# Editing a minibinder against the chaperone-modulator protein CbpM

The target is the chaperone-modulator protein CbpM from Flavobacteriaceae.

Target sequence: MEQEYILITDFCMSHNIETHFVMELYEYGLVDVVVKEDTHYLPIQQLPKAEKILRLHSDLDINLEGIAVITRLLKRMEKMQNEITQLKNKLDLYK

Starting binder: SSEIEEELQEIAEDFLADIGELIARTKDPKSLRNIRKFLEKLMDQTEDPVLLAALASARFVVSEKLQ

Nothing here is measured in a lab: every structure is computed, and each effect is called from a prediction of the interface.

## Step 1

The D14E, I19T, L22A, F38M variant is one to drop, with weaker predicted binding. The binder's I19 and L22 originally lie against target L73, R76 and R72, and its F38 covers target I70 and L74. The variant cannot be placed reliably, so its contacts are unknown. Shrinking two hydrophobic side chains and removing a ring probably leaves too little buried surface.

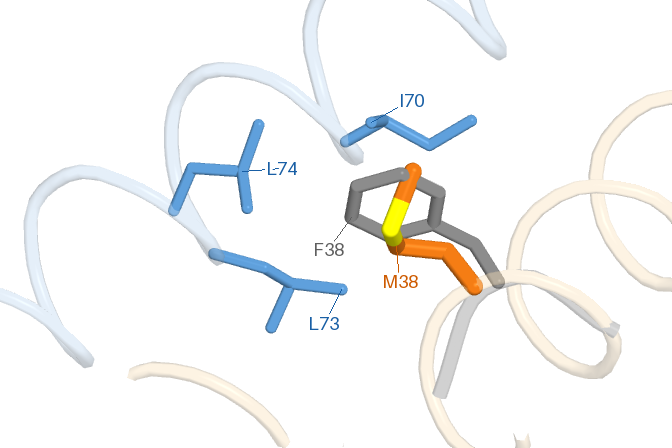
F38M beside target I70, L73 and L74, with the old side chain gray, the new one orange and target residues blue. The close-ups each come from a single predicted structure, whose polar contacts are dashed; the text follows the consensus of the predictions, so the two can differ.

## Step 2

Making I4F, F15M, F38Y and D48E in the binder is expected to leave affinity about the same. Y38 keeps target I70 and L74 and adds L56 and L60, while M15 loses target M80. F4 moves from target L91 to E83, I84 and L87, and E48 trades a salt bridge with target K88 for contact with I84. Gains and losses may cancel, and the starting binder remains the working design.

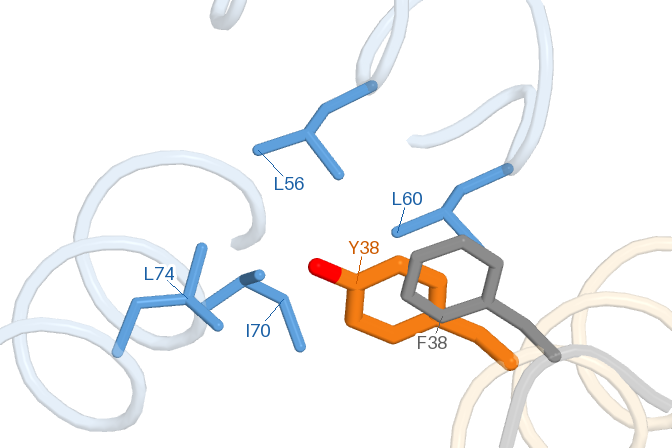
F38Y with target L56, L60, I70 and L74, the old binder laid onto the new pose.

## Step 3

Should I4V, I11N, D18E and L55K be made, predicted recognition of the target will deteriorate sharply. No dependable pose emerges. In the working design, I11 and L55 touch target M80 and M77, respectively. Burying an amide or a charge against methionine costs hydration with little in return, a likely problem here.

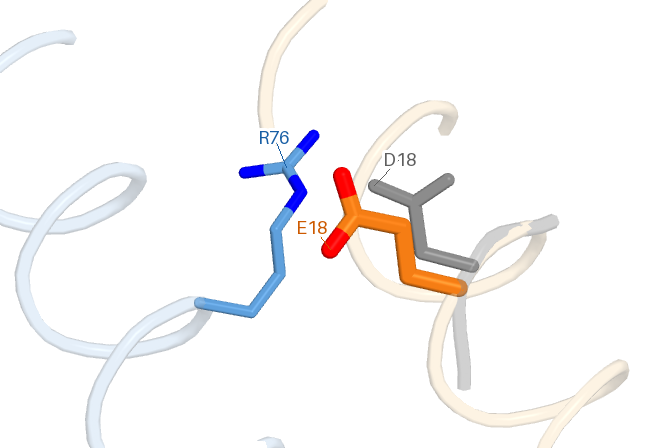
D18E near target R76, the variant laid onto the earlier design's pose.

## Step 4

Due to I4E, D18A, L22S and R25Y, the modelled interaction is undermined, and the pose becomes uncertain. R25Y removes a positive charge near target R72, which could help. However, D18A gives up the salt bridge to target R76, and the other edits put polar groups where hydrocarbon meets target L91 and R72.

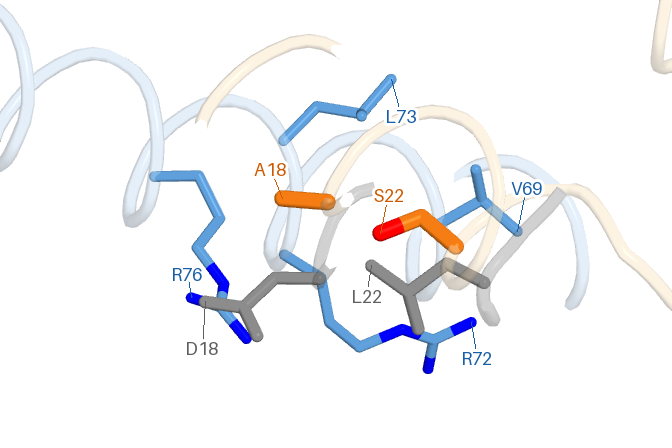
L22S and D18A with target V69, R72, L73 and R76.

## Step 5

Carrying I11E, I19W, L22E and K27Q, the binder is greatly impaired in predicted binding relative to the working design. Its placement is unresolved. Glutamate at binder position 11 would face target M80 and the like-charged E83, while tryptophan may be too bulky for the space I19 fills beside target L73.

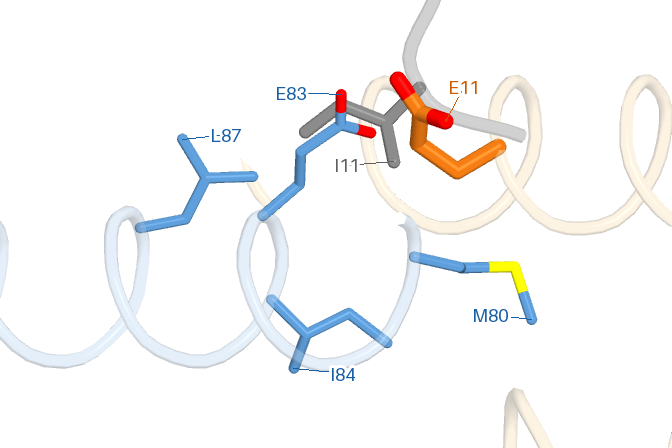
I11E with target M80, E83, I84 and L87.

## Step 6

The F15Y, L55F variant is dropped, as it is predicted to bind far worse. The binder's F15, on helix 1, and L55, on helix 3, both meet target M77. With no trustworthy pose, crowding from two enlarged side chains is only a plausible explanation.

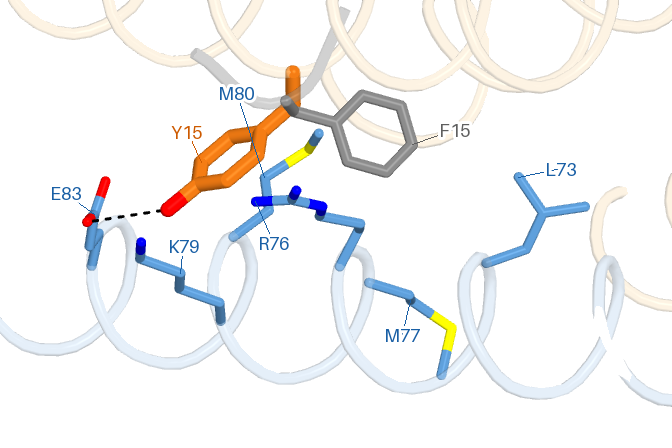
F15Y with target L73, R76, M77, K79, M80 and E83.

## Step 7

Placing D18Y, F38R, L39E and A54L in the binder is expected to lower affinity steeply, and no clear pose is found. F38 and L39, on binder helix 2, cover target I70, L73 and L74, an oily patch ill suited to charges. The edits also remove the salt bridge to target R76 and add bulk beside target M80.

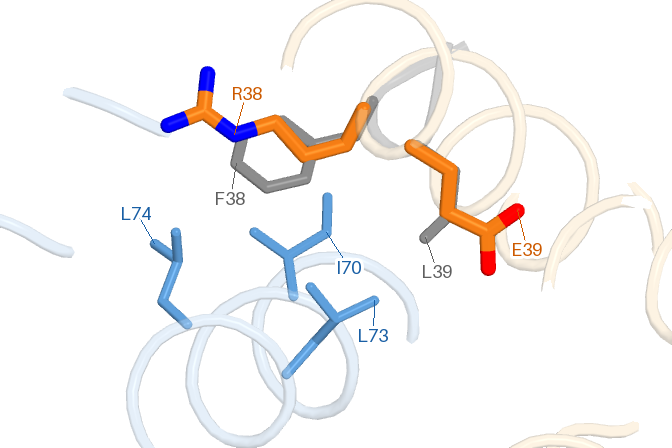
F38R and L39E with target I70, L73 and L74, the variant laid onto the earlier design's pose.

## Step 8

With I35K and L39M, recognition is predicted to deteriorate severely. The original binder residues rest against target V69 and L73, and the variant has no reliable placement. Methionine preserves hydrophobic character, so lysine facing valine is the likelier culprit, though neither edit is tested alone.

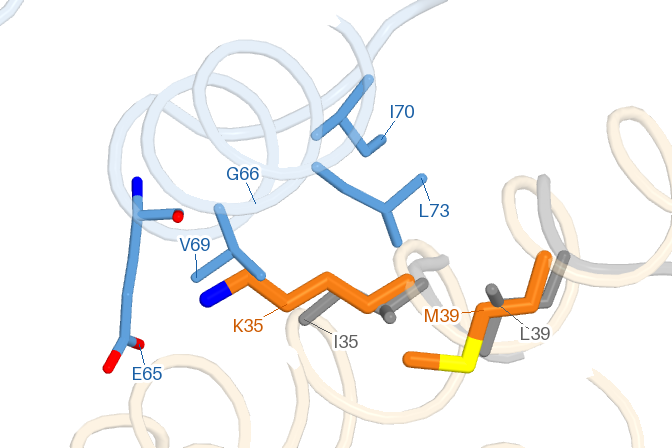
I35K and L39M with target E65, G66, V69, I70 and L73, the variant laid onto the earlier design's pose.

## Step 9

Owing to I11L, I35Q, F38M and L42I, the computed interaction is badly undermined, leaving the pose in doubt. Binder position 35 again turns polar opposite target V69. The other edits stay hydrophobic but reshape the surface facing target M80, L74 and M77, so fit may matter too.

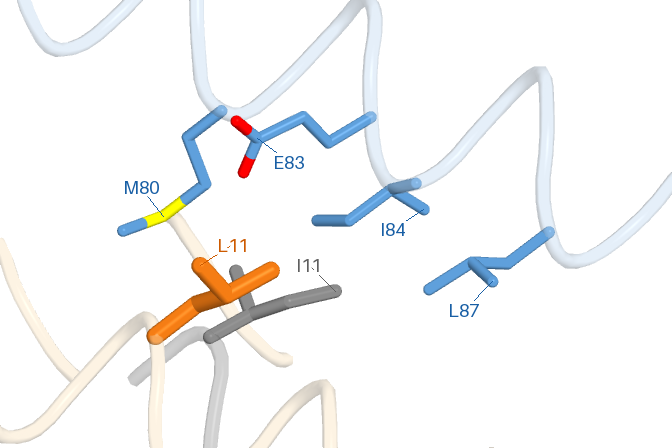
I11L with target M80, E83, I84 and L87.

## Step 10

Carrying D14S and S31T, the binder is improved in predicted binding over the working design. D14 only grazes target R76, whereas S14 hydrogen-bonds to it. T31 preserves the hydrogen bonds to target N63 and E65 and also nestles against E65, probably helped by its extra methyl group. Elsewhere, binder K37 gains a hydrogen bond to the backbone of target L60, while K27 loses one to target E65. Both edits enter the working design.

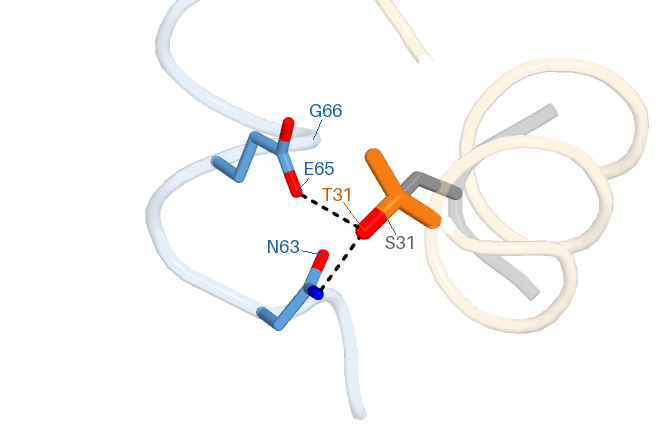
S31T with target N63, E65 and G66.

## Step 11

The I4L, K37W variant brings no predicted gain or loss to speak of, and is not kept. L4 touches target L87 and L91 just as I4 does. W37 gives up the hydrogen bond to the backbone of target L60 and only brushes L60 and I62, suggesting that this bond is dispensable.

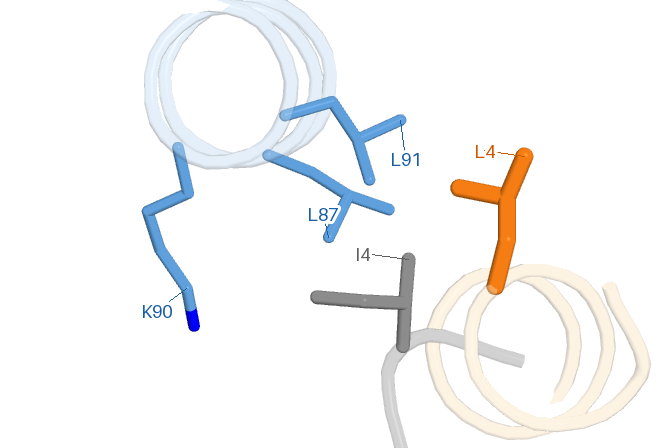
I4L with target L87, K90 and L91.

## Step 12

Introducing I11T, T26S, K37Q and K41Q into the binder is expected to lower affinity. T11 keeps target E83 but loses I84, while neither glutamine holds a lasting contact. Binder L22 also slips from target V69 and L73. Since losing K37 is tolerated in step 11, reduced hydrophobic contact seems the better explanation.

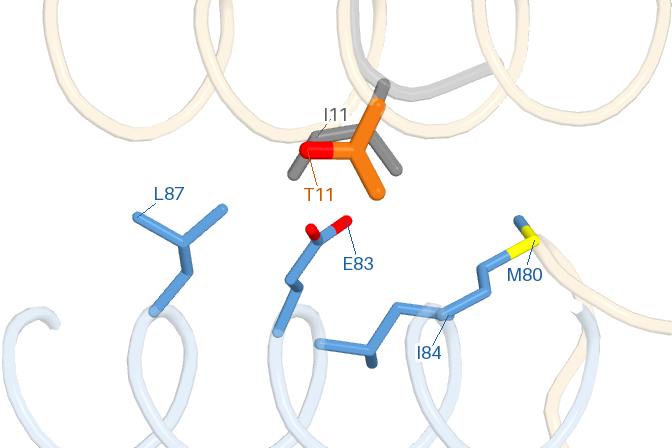
I11T with target M80, E83, I84 and L87.

## Step 13

Should T26V, F38Y, D48E and L51I be made, predicted recognition will improve greatly. V26 makes fuller contact with target E65. Y38 holds target I70 and L74 and exchanges I62 for L60. Where D48 only skims target Q81, the longer E48 lies along target I84 and forms a salt bridge with K88. I51 touches target M80, Q81 and I84, where L51 reaches only Q81.

All four edits join the working design. F38Y and D48E also appear in step 2 without a net gain, so the benefit may depend on their companions or come from the other two edits.

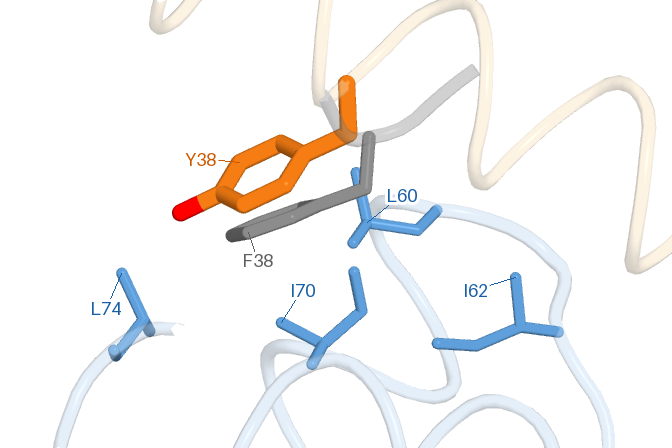
F38Y with target L60, I62, I70 and L74.

## Step 14

Due to N34R and E48Y, the predicted interaction is weakened. R34 keeps the hydrogen bonds to the backbone of target L60 and D61 and adds a salt bridge with D61. Y48 still touches target I84 but cannot form the salt bridge with K88. That loss may outweigh the gain, although neighbouring contacts shift too.

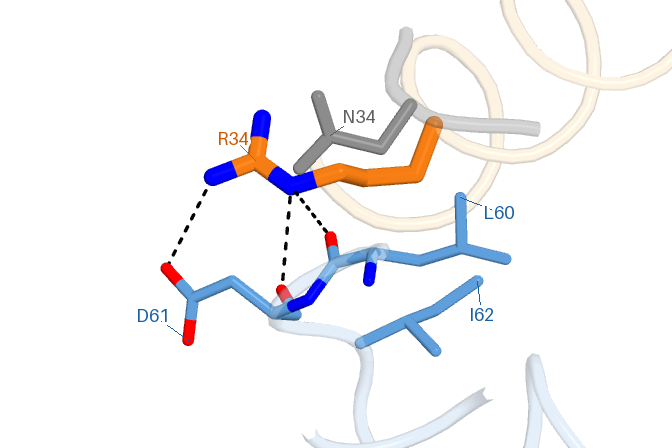
N34R with target L60, D61 and I62.

## Step 15

Carrying R25W, V26S, N34S and L55M, the binder is heavily impaired in modelled binding, with no credible pose. Serine may be too short to replace V26 against target E65, or N34 at the backbone of target L60 and D61. L55M also alters the side chain facing target M77.

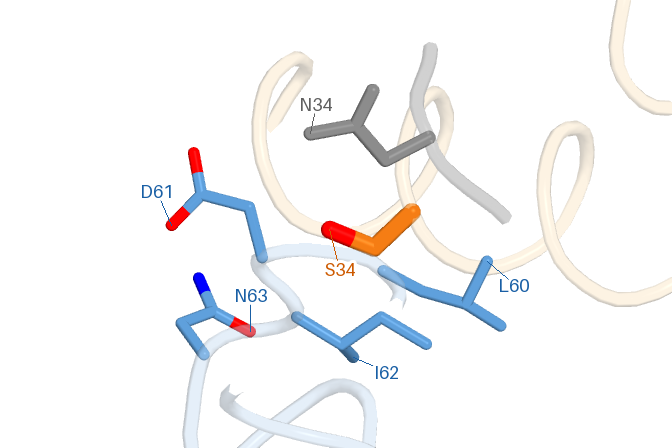
N34S with target L60, D61, I62 and N63.

## Step 16

The L8A, I23L variant is predicted to bind about as well, and the working design stays as it is. A8 retains only a glancing contact with target L87, while L23 meets target V69 as I23 does. Binder position 8 apparently needs little bulk.

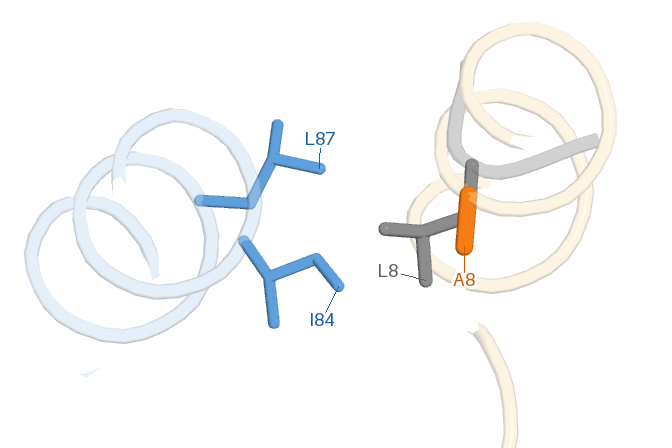
L8A with target I84 and L87.

## Step 17

Putting L8D, I23F, K30Q and L39F in the binder is expected to reduce affinity. F23 adds target L73 to its V69 contact, and F39 stays on L73. However, Q30 loses the salt bridge to target D61, binder D18 loses its bridge to target R72, and D8 brings a charge near target L87. These costs plausibly exceed the added contact.

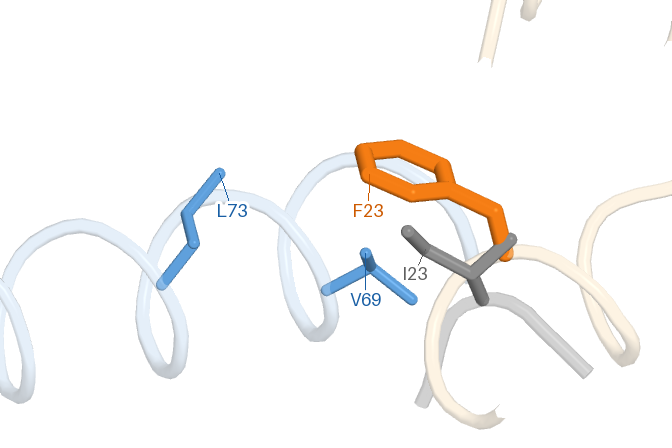
I23F with target V69 and L73.

## Step 18

If E7W, F15Y, V50Y and I51E are made, predicted recognition will deteriorate. The binder shifts on the target. W7 stays on target L87 and Y15 exchanges target L73 for M77, but Y50 and E51 both lose target I84, and E51 also leaves M80. Disrupting this hydrophobic grip from binder helix 3 is a likely cause.

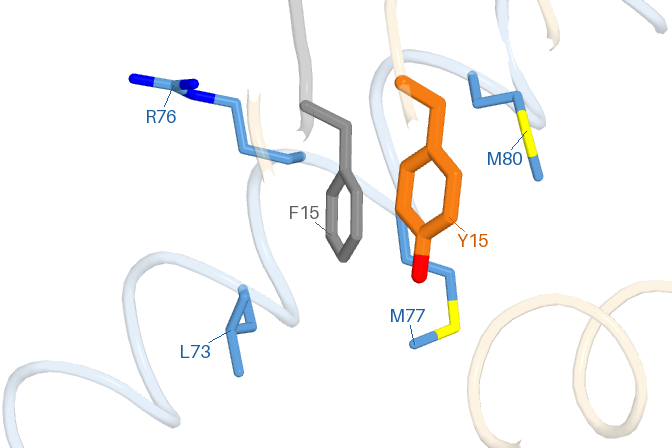
F15Y with target L73, R76, M77 and M80.

## Step 19

Due to S1F and L8Y, the computed interaction is severely undermined. Binder position 1 has no stable target contact before or after, and Y8 adds target I84 to its L87 contact. Some distant contacts rearrange, but the contacts do not explain so large a drop.

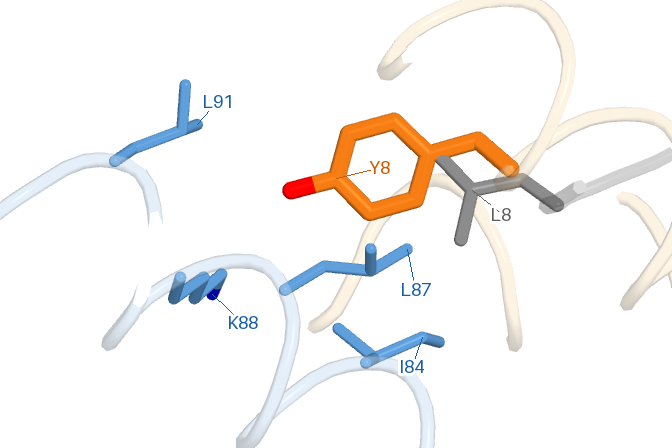
L8Y with target I84, L87, K88 and L91.

## What this target wants from a binder

The best design is that of step 13, with D14S, T26V, S31T, F38Y, D48E and L51I. It is predicted to bind far better than the start, with a confidently modelled interface.

Final binder: SSEIEEELQEIAESFLADIGELIARVKDPKTLRNIRKYLEKLMDQTEEPVILAALASARFVVSEKLQ

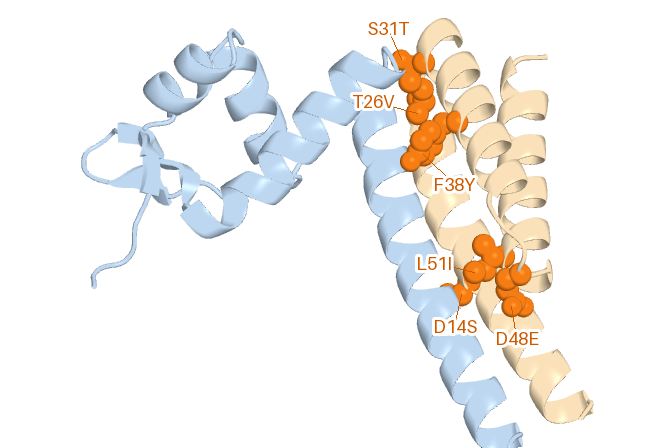
The whole final complex, target pale blue and binder pale orange, with side chains that differ from the start as orange spheres.

The predictions favor a continuous hydrophobic face along the target's helical stretch from V69 to I84. Binder I11, F15, I19 and L22 supply it from helix 1, I35, Y38, L39 and L42 from helix 2, and V50, I51, A54 and L55 from helix 3. Position 38 appears to suit an aromatic ring and position 51 a branched aliphatic side chain.

Around that face, they favor matched polar partners: binder S14 with target R76, D18 with target R72 and R76, and E48 with target K88. At the target's loop, binder K30 pairs with D61, while T31 and N34 hydrogen-bond to the backbone and V26 rests against nearby target E65. There appears to be room for leucine at binder positions 4 and 23 and alanine at 8.

The predictions disfavor charged or polar replacements at binder positions 11, 35, 39, 51 and 55, shrinking 19 and 22, and crowding target M77. Added bulk or an extra contact is no guarantee of a gain. Because every edit is made alongside others, these preferences are inferences from groups of edits.